Designing a helical minibinder against RecX

This site on the regulatory protein RecX from Pseudomonadota posed a problem of mixed chemistry. Aliphatic and aromatic side chains lay beside a histidine, exposed backbone groups and charges of both signs, so a binder had to cover a nonpolar surface while accommodating its polar neighbours. All structures and binding outcomes here were computed predictions, and none was measured experimentally.

Target sequence: MKSKTASNSSSSATKGPKKPLGSAKSKAVSLLARREHSQSELRAKLLQRGYSTDEVEQAIQWANSHQFQSDERFKLSLFRRRAPTFGDRAISAELGQHGLGDLKSMEPAQENDIPLESEEDRAYDWIKRRQHAGLQQLFGEETCSTPQDEMALKAKVFRGLSSRGFEFGNIDRAWRRILAEFKSNA

Starting binder, 64 residues: MSEEELKTEIEIRRIFNRAMEEYKENGGDEESLDEALRELIRAYKTKKERRALLELLAQFLKEQ

In silico complex, binder last:
């Protein structure tokens, strides 16, 4: 007489893709509130969450029109995150994955932003941070070192910075600054 | 948190809440939201103020 099976419908469980809980615009704002995003990164994340192509493009254009999203701010944000460790070639390659590979056209920092460091200065800073033990061993007051020891450290420094995308001329100028600093203090 | 930073966050929240009340009074449609946001963005353009605005907006849109 009574049947409990009529109330069970599995058609809703097999129909349609999983729908996100909120609009693409809302999700875009949530992502941007945490950090800067490129349009390409934002697009990929929104598609991955199941929004349609039309919803995604509308959300991105909307966020850009209100300056919530900016590829120019993203470029600066990425540069500041990568610059302590990577040279311009590597950073430009990463920007290229976002369709944004031109560091030369980067907008000036806003009034309250720290000025951008040159690649030479970043290479100099990297050498001091990452090779301080080798520099102490080469130029320390209680060490005995040879020209071959200096050449070995130089080769290590150049390989390390070159593999990180630093341009040879900037590496060379940074290295010469290191030598001048350490030999003058000896 | 500094007193100056706390005052800034309170002021941004006050301005945001007023803009959202206007948005609701104007019908709560997409055009009213866009107008409110354009006014908010023009009023505050520092990096810190923009982050605070986005956090408030994210919370507001989640509650819708």

In the starting model, binder helix 2 laid Leu37 against target Trp62, His66 and Phe68, and Ile41 against the last two. Binder Asp34 hydrogen-bonded to target Trp62 and His66, and binder Glu30 formed a salt bridge with target Lys25. From binder helix 3, Leu54, Leu57, Ala58 and Leu61 together covered target Ser26, Val29, Leu32, Ala33 and Phe68. Binder Arg50 paired with target Glu36, and binder Arg51 reached the backbone of target Ala33.

A script chose the substitutions, all in the binder. Each mutant was made from and compared with the incumbent, the best design up to that point.

1. The bottom line on p.Ala58Leu was much poorer predicted binding. Binder Ala58 had rested its methyl group against target Val29, whereas the leucine mutant could not be placed reliably on RecX. The helices probably approached too closely here to admit a larger side chain. The starting design remained the incumbent.

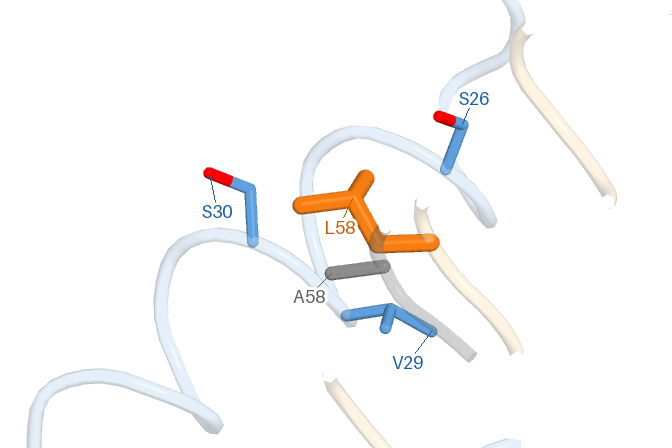
Binder p.Ala58Leu beside target Ser26, Val29 and Ser30, with the old side chain in gray, the new one in orange and target residues in blue. Throughout, dashed lines are the polar contacts of just the one model drawn; the discussion ignores those that don't recur across predictions.

2. With p.Leu37Met + p.Leu53Trp + p.Lys62Arg, modelled binding came out far weaker than for the incumbent. Binder Leu37 had sat among target Trp62, His66 and Phe68, while binder Leu53 and Lys62 only grazed target Phe68 and Ser26, respectively. No dependable complex emerged. A flexible methionine or a bulky tryptophan may have spoiled the fit, but their effects were not separated.

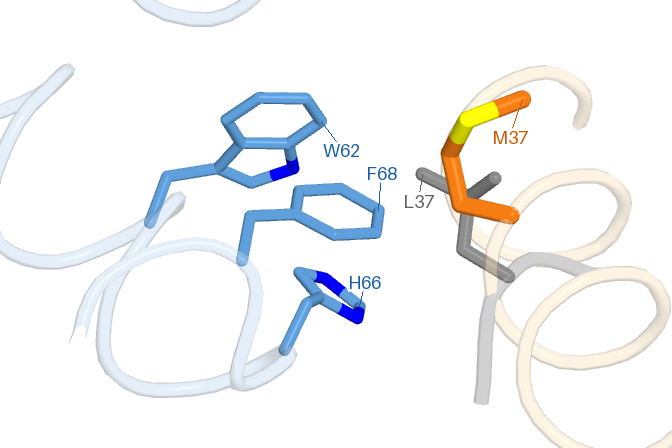
Binder p.Leu37Met with target Trp62, His66 and Phe68.

3. In the binder, p.Arg51Glu was predicted to weaken binding to the target greatly. Arginine had hydrogen-bonded to the backbone of target Ala33, which glutamate merely brushed. A carboxylate cannot donate a hydrogen bond to a backbone carbonyl, and this plausibly contributed to the loss.

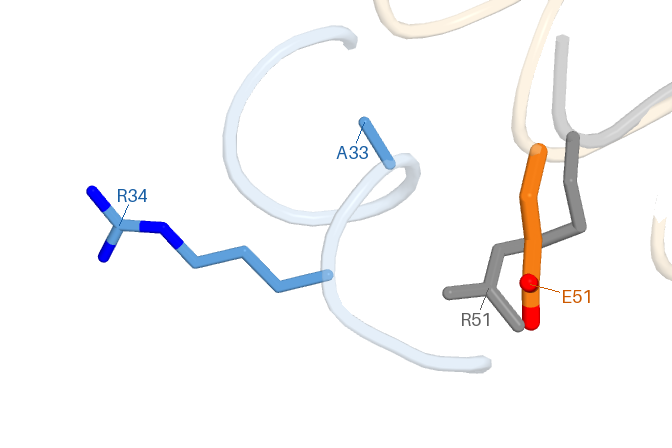
Binder p.Arg51Glu near target Ala33 and Arg34.

4. Mutant p.Arg50Lys was annotated as strongly affinity-lowering in the prediction. Binder Arg50 had formed a salt bridge with target Glu36 while lying against target Arg73 despite their like charges. With lysine, the binding arrangement became uncertain. Charge alone was apparently insufficient, suggesting a role for arginine's reach and flat guanidinium group.

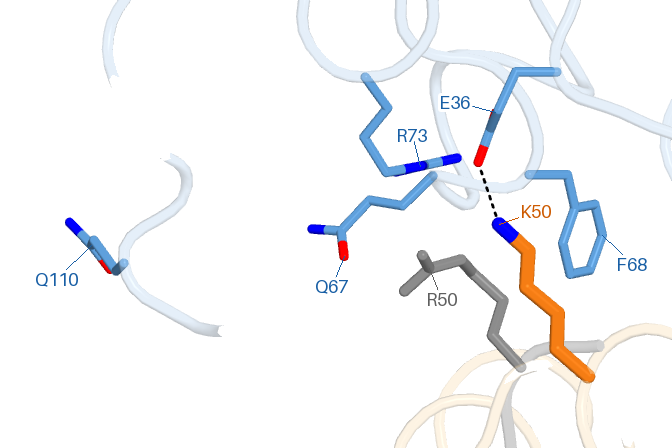
Binder p.Arg50Lys among target residues including Glu36, Phe68 and Arg73.

5. For p.Glu30Gln + p.Asp34Met + p.Arg51Lys, the computed result was much poorer binding. The original residues had made polar links to target Lys25, Trp62, His66 and the Ala33 backbone, and the mutant found no convincing position. Removing two acids and shortening a hydrogen-bond donor may have disrupted those links, although no single substitution could be blamed.

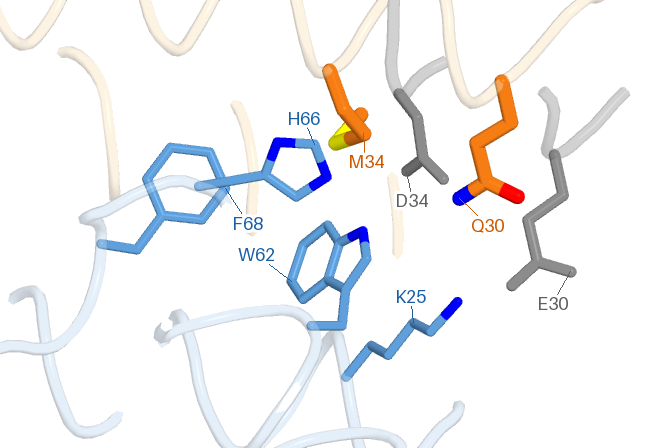
Binder p.Glu30Gln + p.Asp34Met with target Lys25, Trp62, His66 and Phe68.

6. With p.Ala58Tyr, predicted binding came out weaker than for the incumbent. Tyrosine lay against target Ser30 instead of Val29, and binder Leu54 picked up a contact with target Val29. As with leucine, the result suggested a preference for a small residue here. The contacts did not explain why the larger tyrosine cost less.

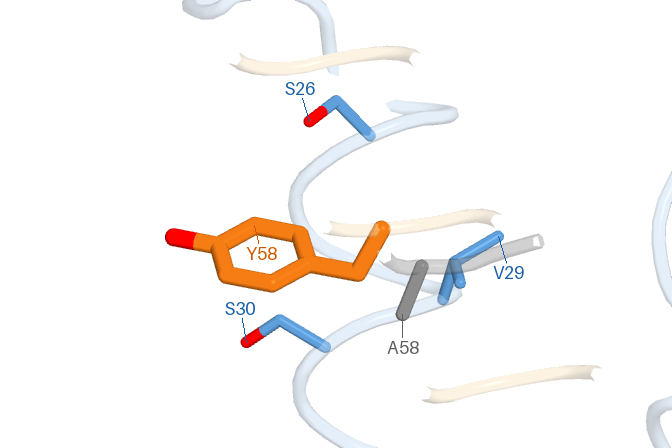
Binder p.Ala58Tyr beside target Ser26, Val29 and Ser30.

7. The binder substitution p.Ile41Leu weakened modelled binding to the target. Leucine met target His66 and Phe68 just as isoleucine had, but the binder shifted on the site. Different branching may have altered how helix 2 settled, though the unchanged partners offered no clear explanation.

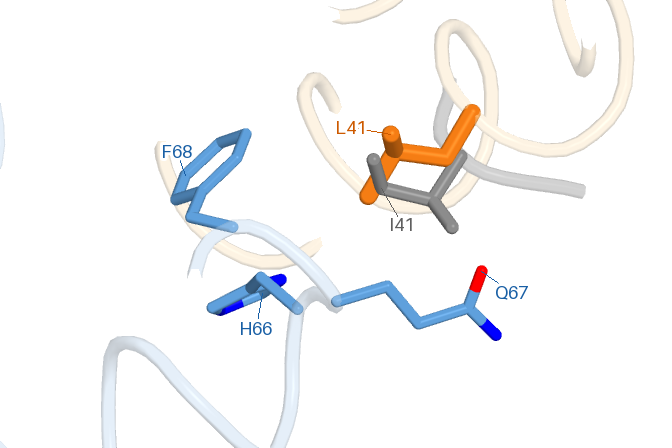
Binder p.Ile41Leu with target His66, Gln67 and Phe68.

8. Mutant p.Arg50Thr was predicted to be affinity-lowering. The salt bridge to target Glu36 and the contact with target Arg73 disappeared, and threonine leaned on target Phe68 instead. The binder moved, and its Leu54 gained contact with target Val29. The new packing apparently did not compensate for the long, charged side chain.

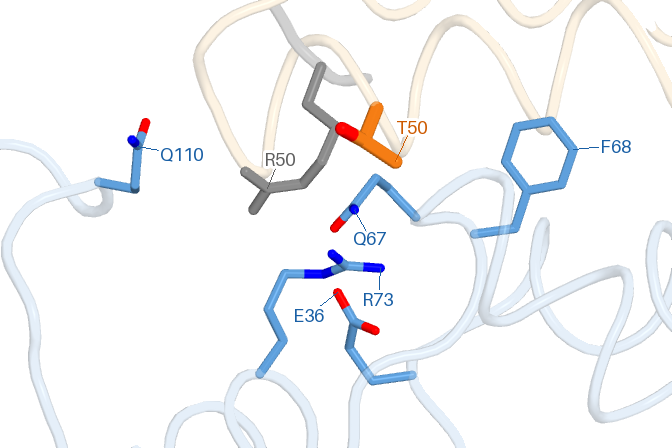
Binder p.Arg50Thr among target residues including Glu36, Phe68 and Arg73.

9. The verdict on p.Leu37Phe + p.Lys47His + p.Arg50Trp was much poorer predicted binding. Binder Lys47 had scarcely reached target Asp113, but binder Leu37 and Arg50 had engaged the target's aromatic cluster and Glu36, respectively. The mutant's placement was too doubtful to interpret. Losing arginine was a likely contributor, given mutants 4 and 8, and phenylalanine may have added crowding.

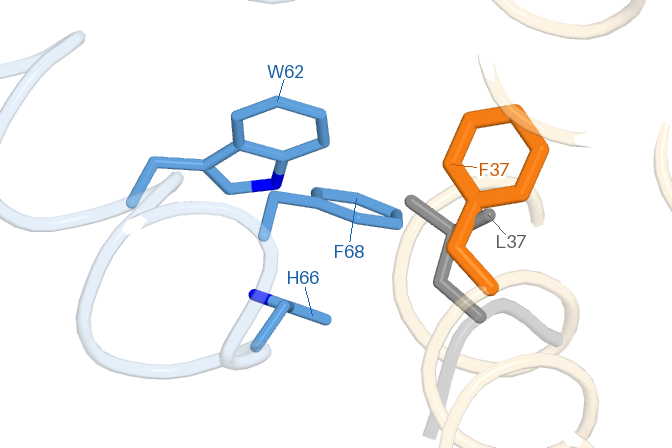
Binder p.Leu37Phe with target Trp62, His66 and Phe68.

10. With p.Leu37Pro + p.Arg50Val + p.Leu61Arg, computed binding came out far weaker than for the incumbent. No trustworthy complex was obtained, and each substitution offered a possible cause. Proline could have distorted binder helix 2 where it met the target's aromatic rings, valine could not pair with target Glu36, and arginine put a charge where leucine had covered target Ser26 and Val29.

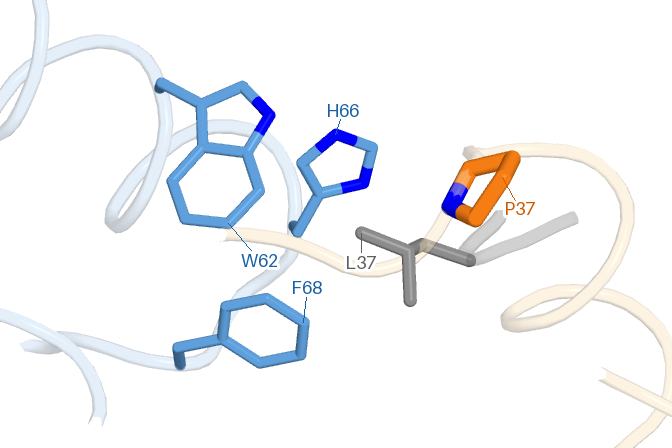
Binder p.Leu37Pro, with the mutant laid onto the earlier design's pose, beside target Trp62, His66 and Phe68.

11. In the binder, p.Ile41Ser was predicted to strengthen binding to the target. Isoleucine had pressed against target His66 and Phe68, whereas serine only skimmed His66. Meanwhile, binder Tyr44, in a loop, gained a hydrogen bond to the backbone of target His66. A small polar residue may have eased access to that backbone in a way that neither isoleucine nor leucine allowed. This mutant became the incumbent.

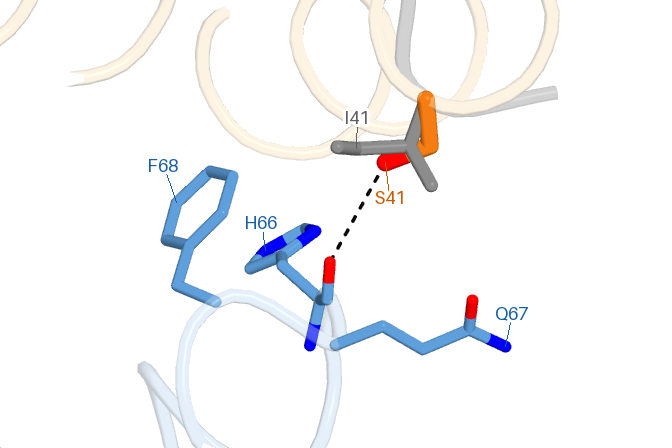
Binder p.Ile41Ser with target His66, Gln67 and Phe68.

12. Mutant p.Glu30Lys + p.Leu37Glu + p.Ser41Ile was computed to be strongly affinity-lowering. Its position on RecX was unresolved. It undid the preceding substitution, turned the partner of target Lys25 positive, and placed an acid where leucine had met target Trp62, His66 and Phe68. All three changes could have contributed, and the incumbent kept Ser41.

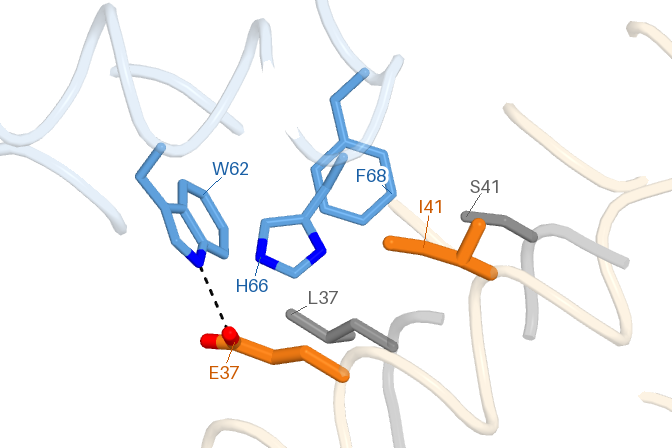
Binder p.Leu37Glu + p.Ser41Ile with target Trp62, His66 and Phe68.

13. The bottom line on p.Glu30Arg + p.Glu55Lys + p.Leu61Phe was poorer predicted binding. At binder position 30, the salt bridge with target Lys25 gave way to neighbouring positive charges, while binder position 55 stayed in marginal contact with target Ala33. Phenylalanine reached target Ser26, Val29 and Trp62, where the incumbent's leucine met only Ser26. Repulsion may have outweighed the broader packing, but phenylalanine was not tested alone.

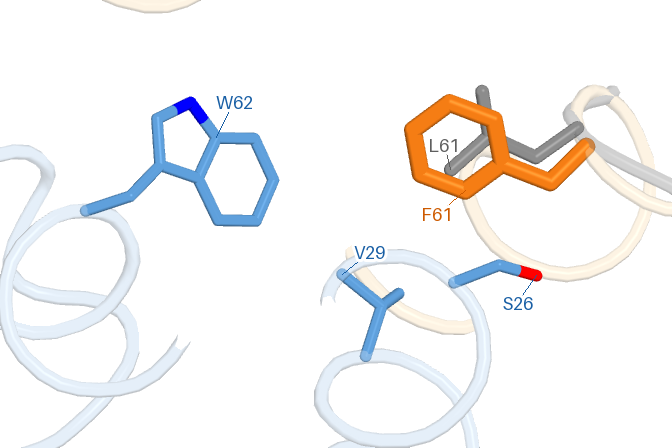
Binder p.Leu61Phe, with the old binder laid onto the new pose, beside target Ser26, Val29 and Trp62.

14. With p.Glu30Met, modelled binding came out weaker than for the incumbent. Methionine gave up the salt bridge to target Lys25 and settled against target Trp62. Binder Arg51 also gained hydrogen bonds to the backbone of target Leu32 and Ala33. Since these additions did not prevent the decline, an acid seemed better suited than a nonpolar chain beside the target's lysine.

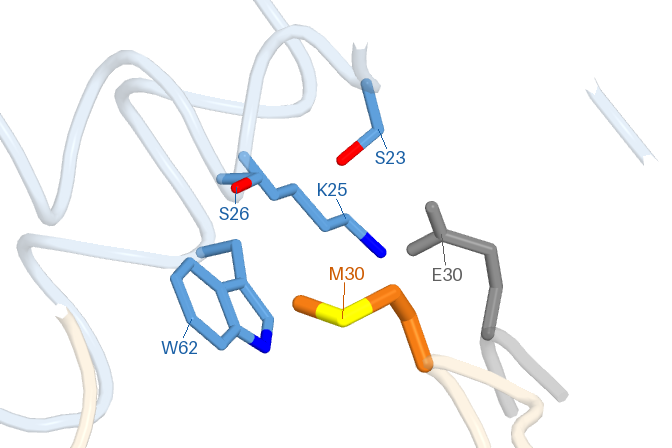
Binder p.Glu30Met, with the old binder laid onto the new pose, beside target Ser23, Lys25, Ser26 and Trp62.

15. Together, binder substitutions p.Arg38Asp + p.Tyr44Ser + p.Glu55Arg strengthened predicted binding to the target. Binder Asp38 hydrogen-bonded to target His66, which arginine had hardly reached. Binder Ser44 lost tyrosine's bond to the backbone of that histidine and had no lasting target contact, while binder Arg55, like glutamate, only grazed target Ala33. The salt bridge from binder Glu30 to target Lys25 also disappeared. The new histidine bond may have offset these losses, but the credit could not be assigned to one substitution. All three passed into the new incumbent.

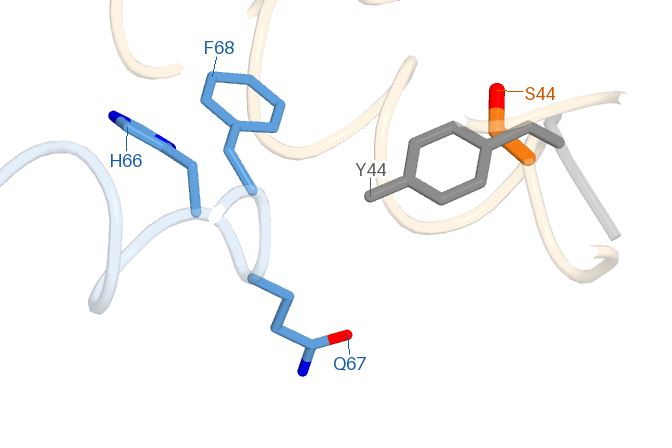
Binder p.Tyr44Ser with target His66, Gln67 and Phe68.

16. Mutant p.Arg50Lys + p.Leu57Met + p.Leu61Val was annotated as sharply lowering predicted affinity. Binder Arg50 had paired with target Glu36, and the two leucines had together covered target Ser26, Val29 and Phe68. The mutant had no well-defined binding mode. The lysine substitution had already been very costly alone in the starting design, so little could be concluded about either leucine.

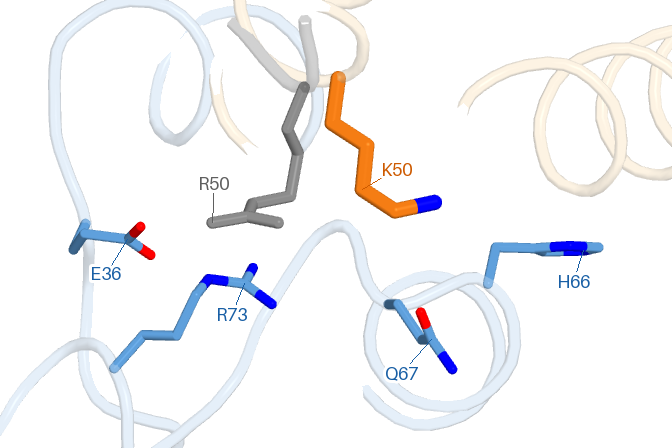
Binder p.Arg50Lys with target Glu36, His66, Gln67 and Arg73.

17. For p.Leu54Ser, the computed result was much poorer binding. Binder Leu54 had spanned target Val29, Leu32, Ala33 and Phe68, and with serine no reliable interface was modelled. A short polar side chain presumably left this nonpolar centre unfilled. The incumbent was retained.

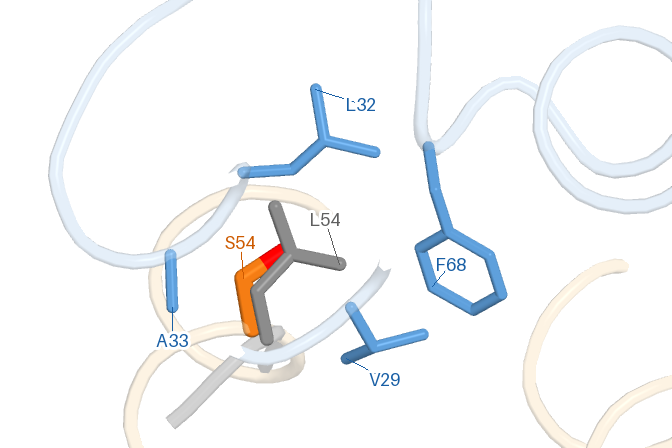
Binder p.Leu54Ser with target Val29, Leu32, Ala33 and Phe68.

The best design overall was mutant 15, which carried p.Arg38Asp + p.Ile41Ser + p.Tyr44Ser + p.Glu55Arg relative to the start. Its predicted binding was far better than that of the starting design, and its interface was modelled with confidence.

Final binder: MSEEELKTEIEIRRIFNRAMEEYKENGGDEESLDEALDELSRASKTKKERRALLRLLAQFLKEQ

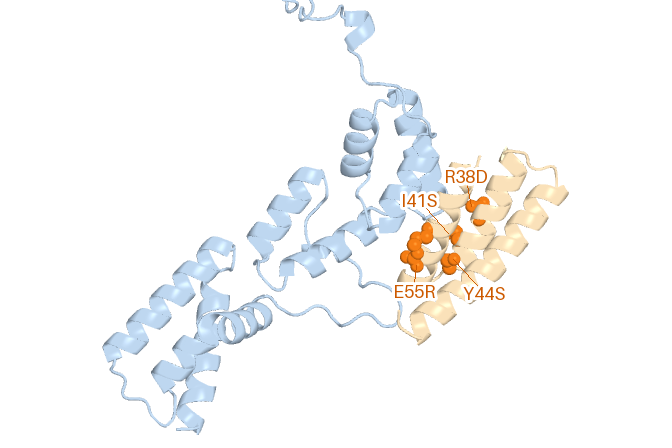
The whole final complex, with the target in pale blue, the binder in pale orange and side chains that differ from the start as orange spheres.

The predictions favored a binder with an aliphatic centre and closely matched polar edges. At the centre, binder Leu54 covered target Val29, Leu32, Ala33 and Phe68, and a small Ala58 suited the surface at target Val29 and Ser30. Binder Leu37 met the target's aromatic cluster, and binder Leu57 and Leu61 extended the nonpolar face, although these three leucines were changed only alongside other residues.

Around target His66, the favored arrangement used short polar binder side chains: Asp34 and Asp38 hydrogen-bonded to the histidine, and Ser41 bonded to its backbone in the final model. The predictions also favored binder Arg50 beside target Glu36 and Arg73, and binder Arg51, which finally lay against target Ala33 and bonded to the backbone of target Arg34. Glutamate was preferred to methionine at binder position 30, though the final model lacked its salt bridge.

The binder changes to avoid, by these predictions, were added bulk at position 58, a small polar residue at 54, an acid at 51, isoleucine or leucine at 41, and replacement of Arg50, even by lysine.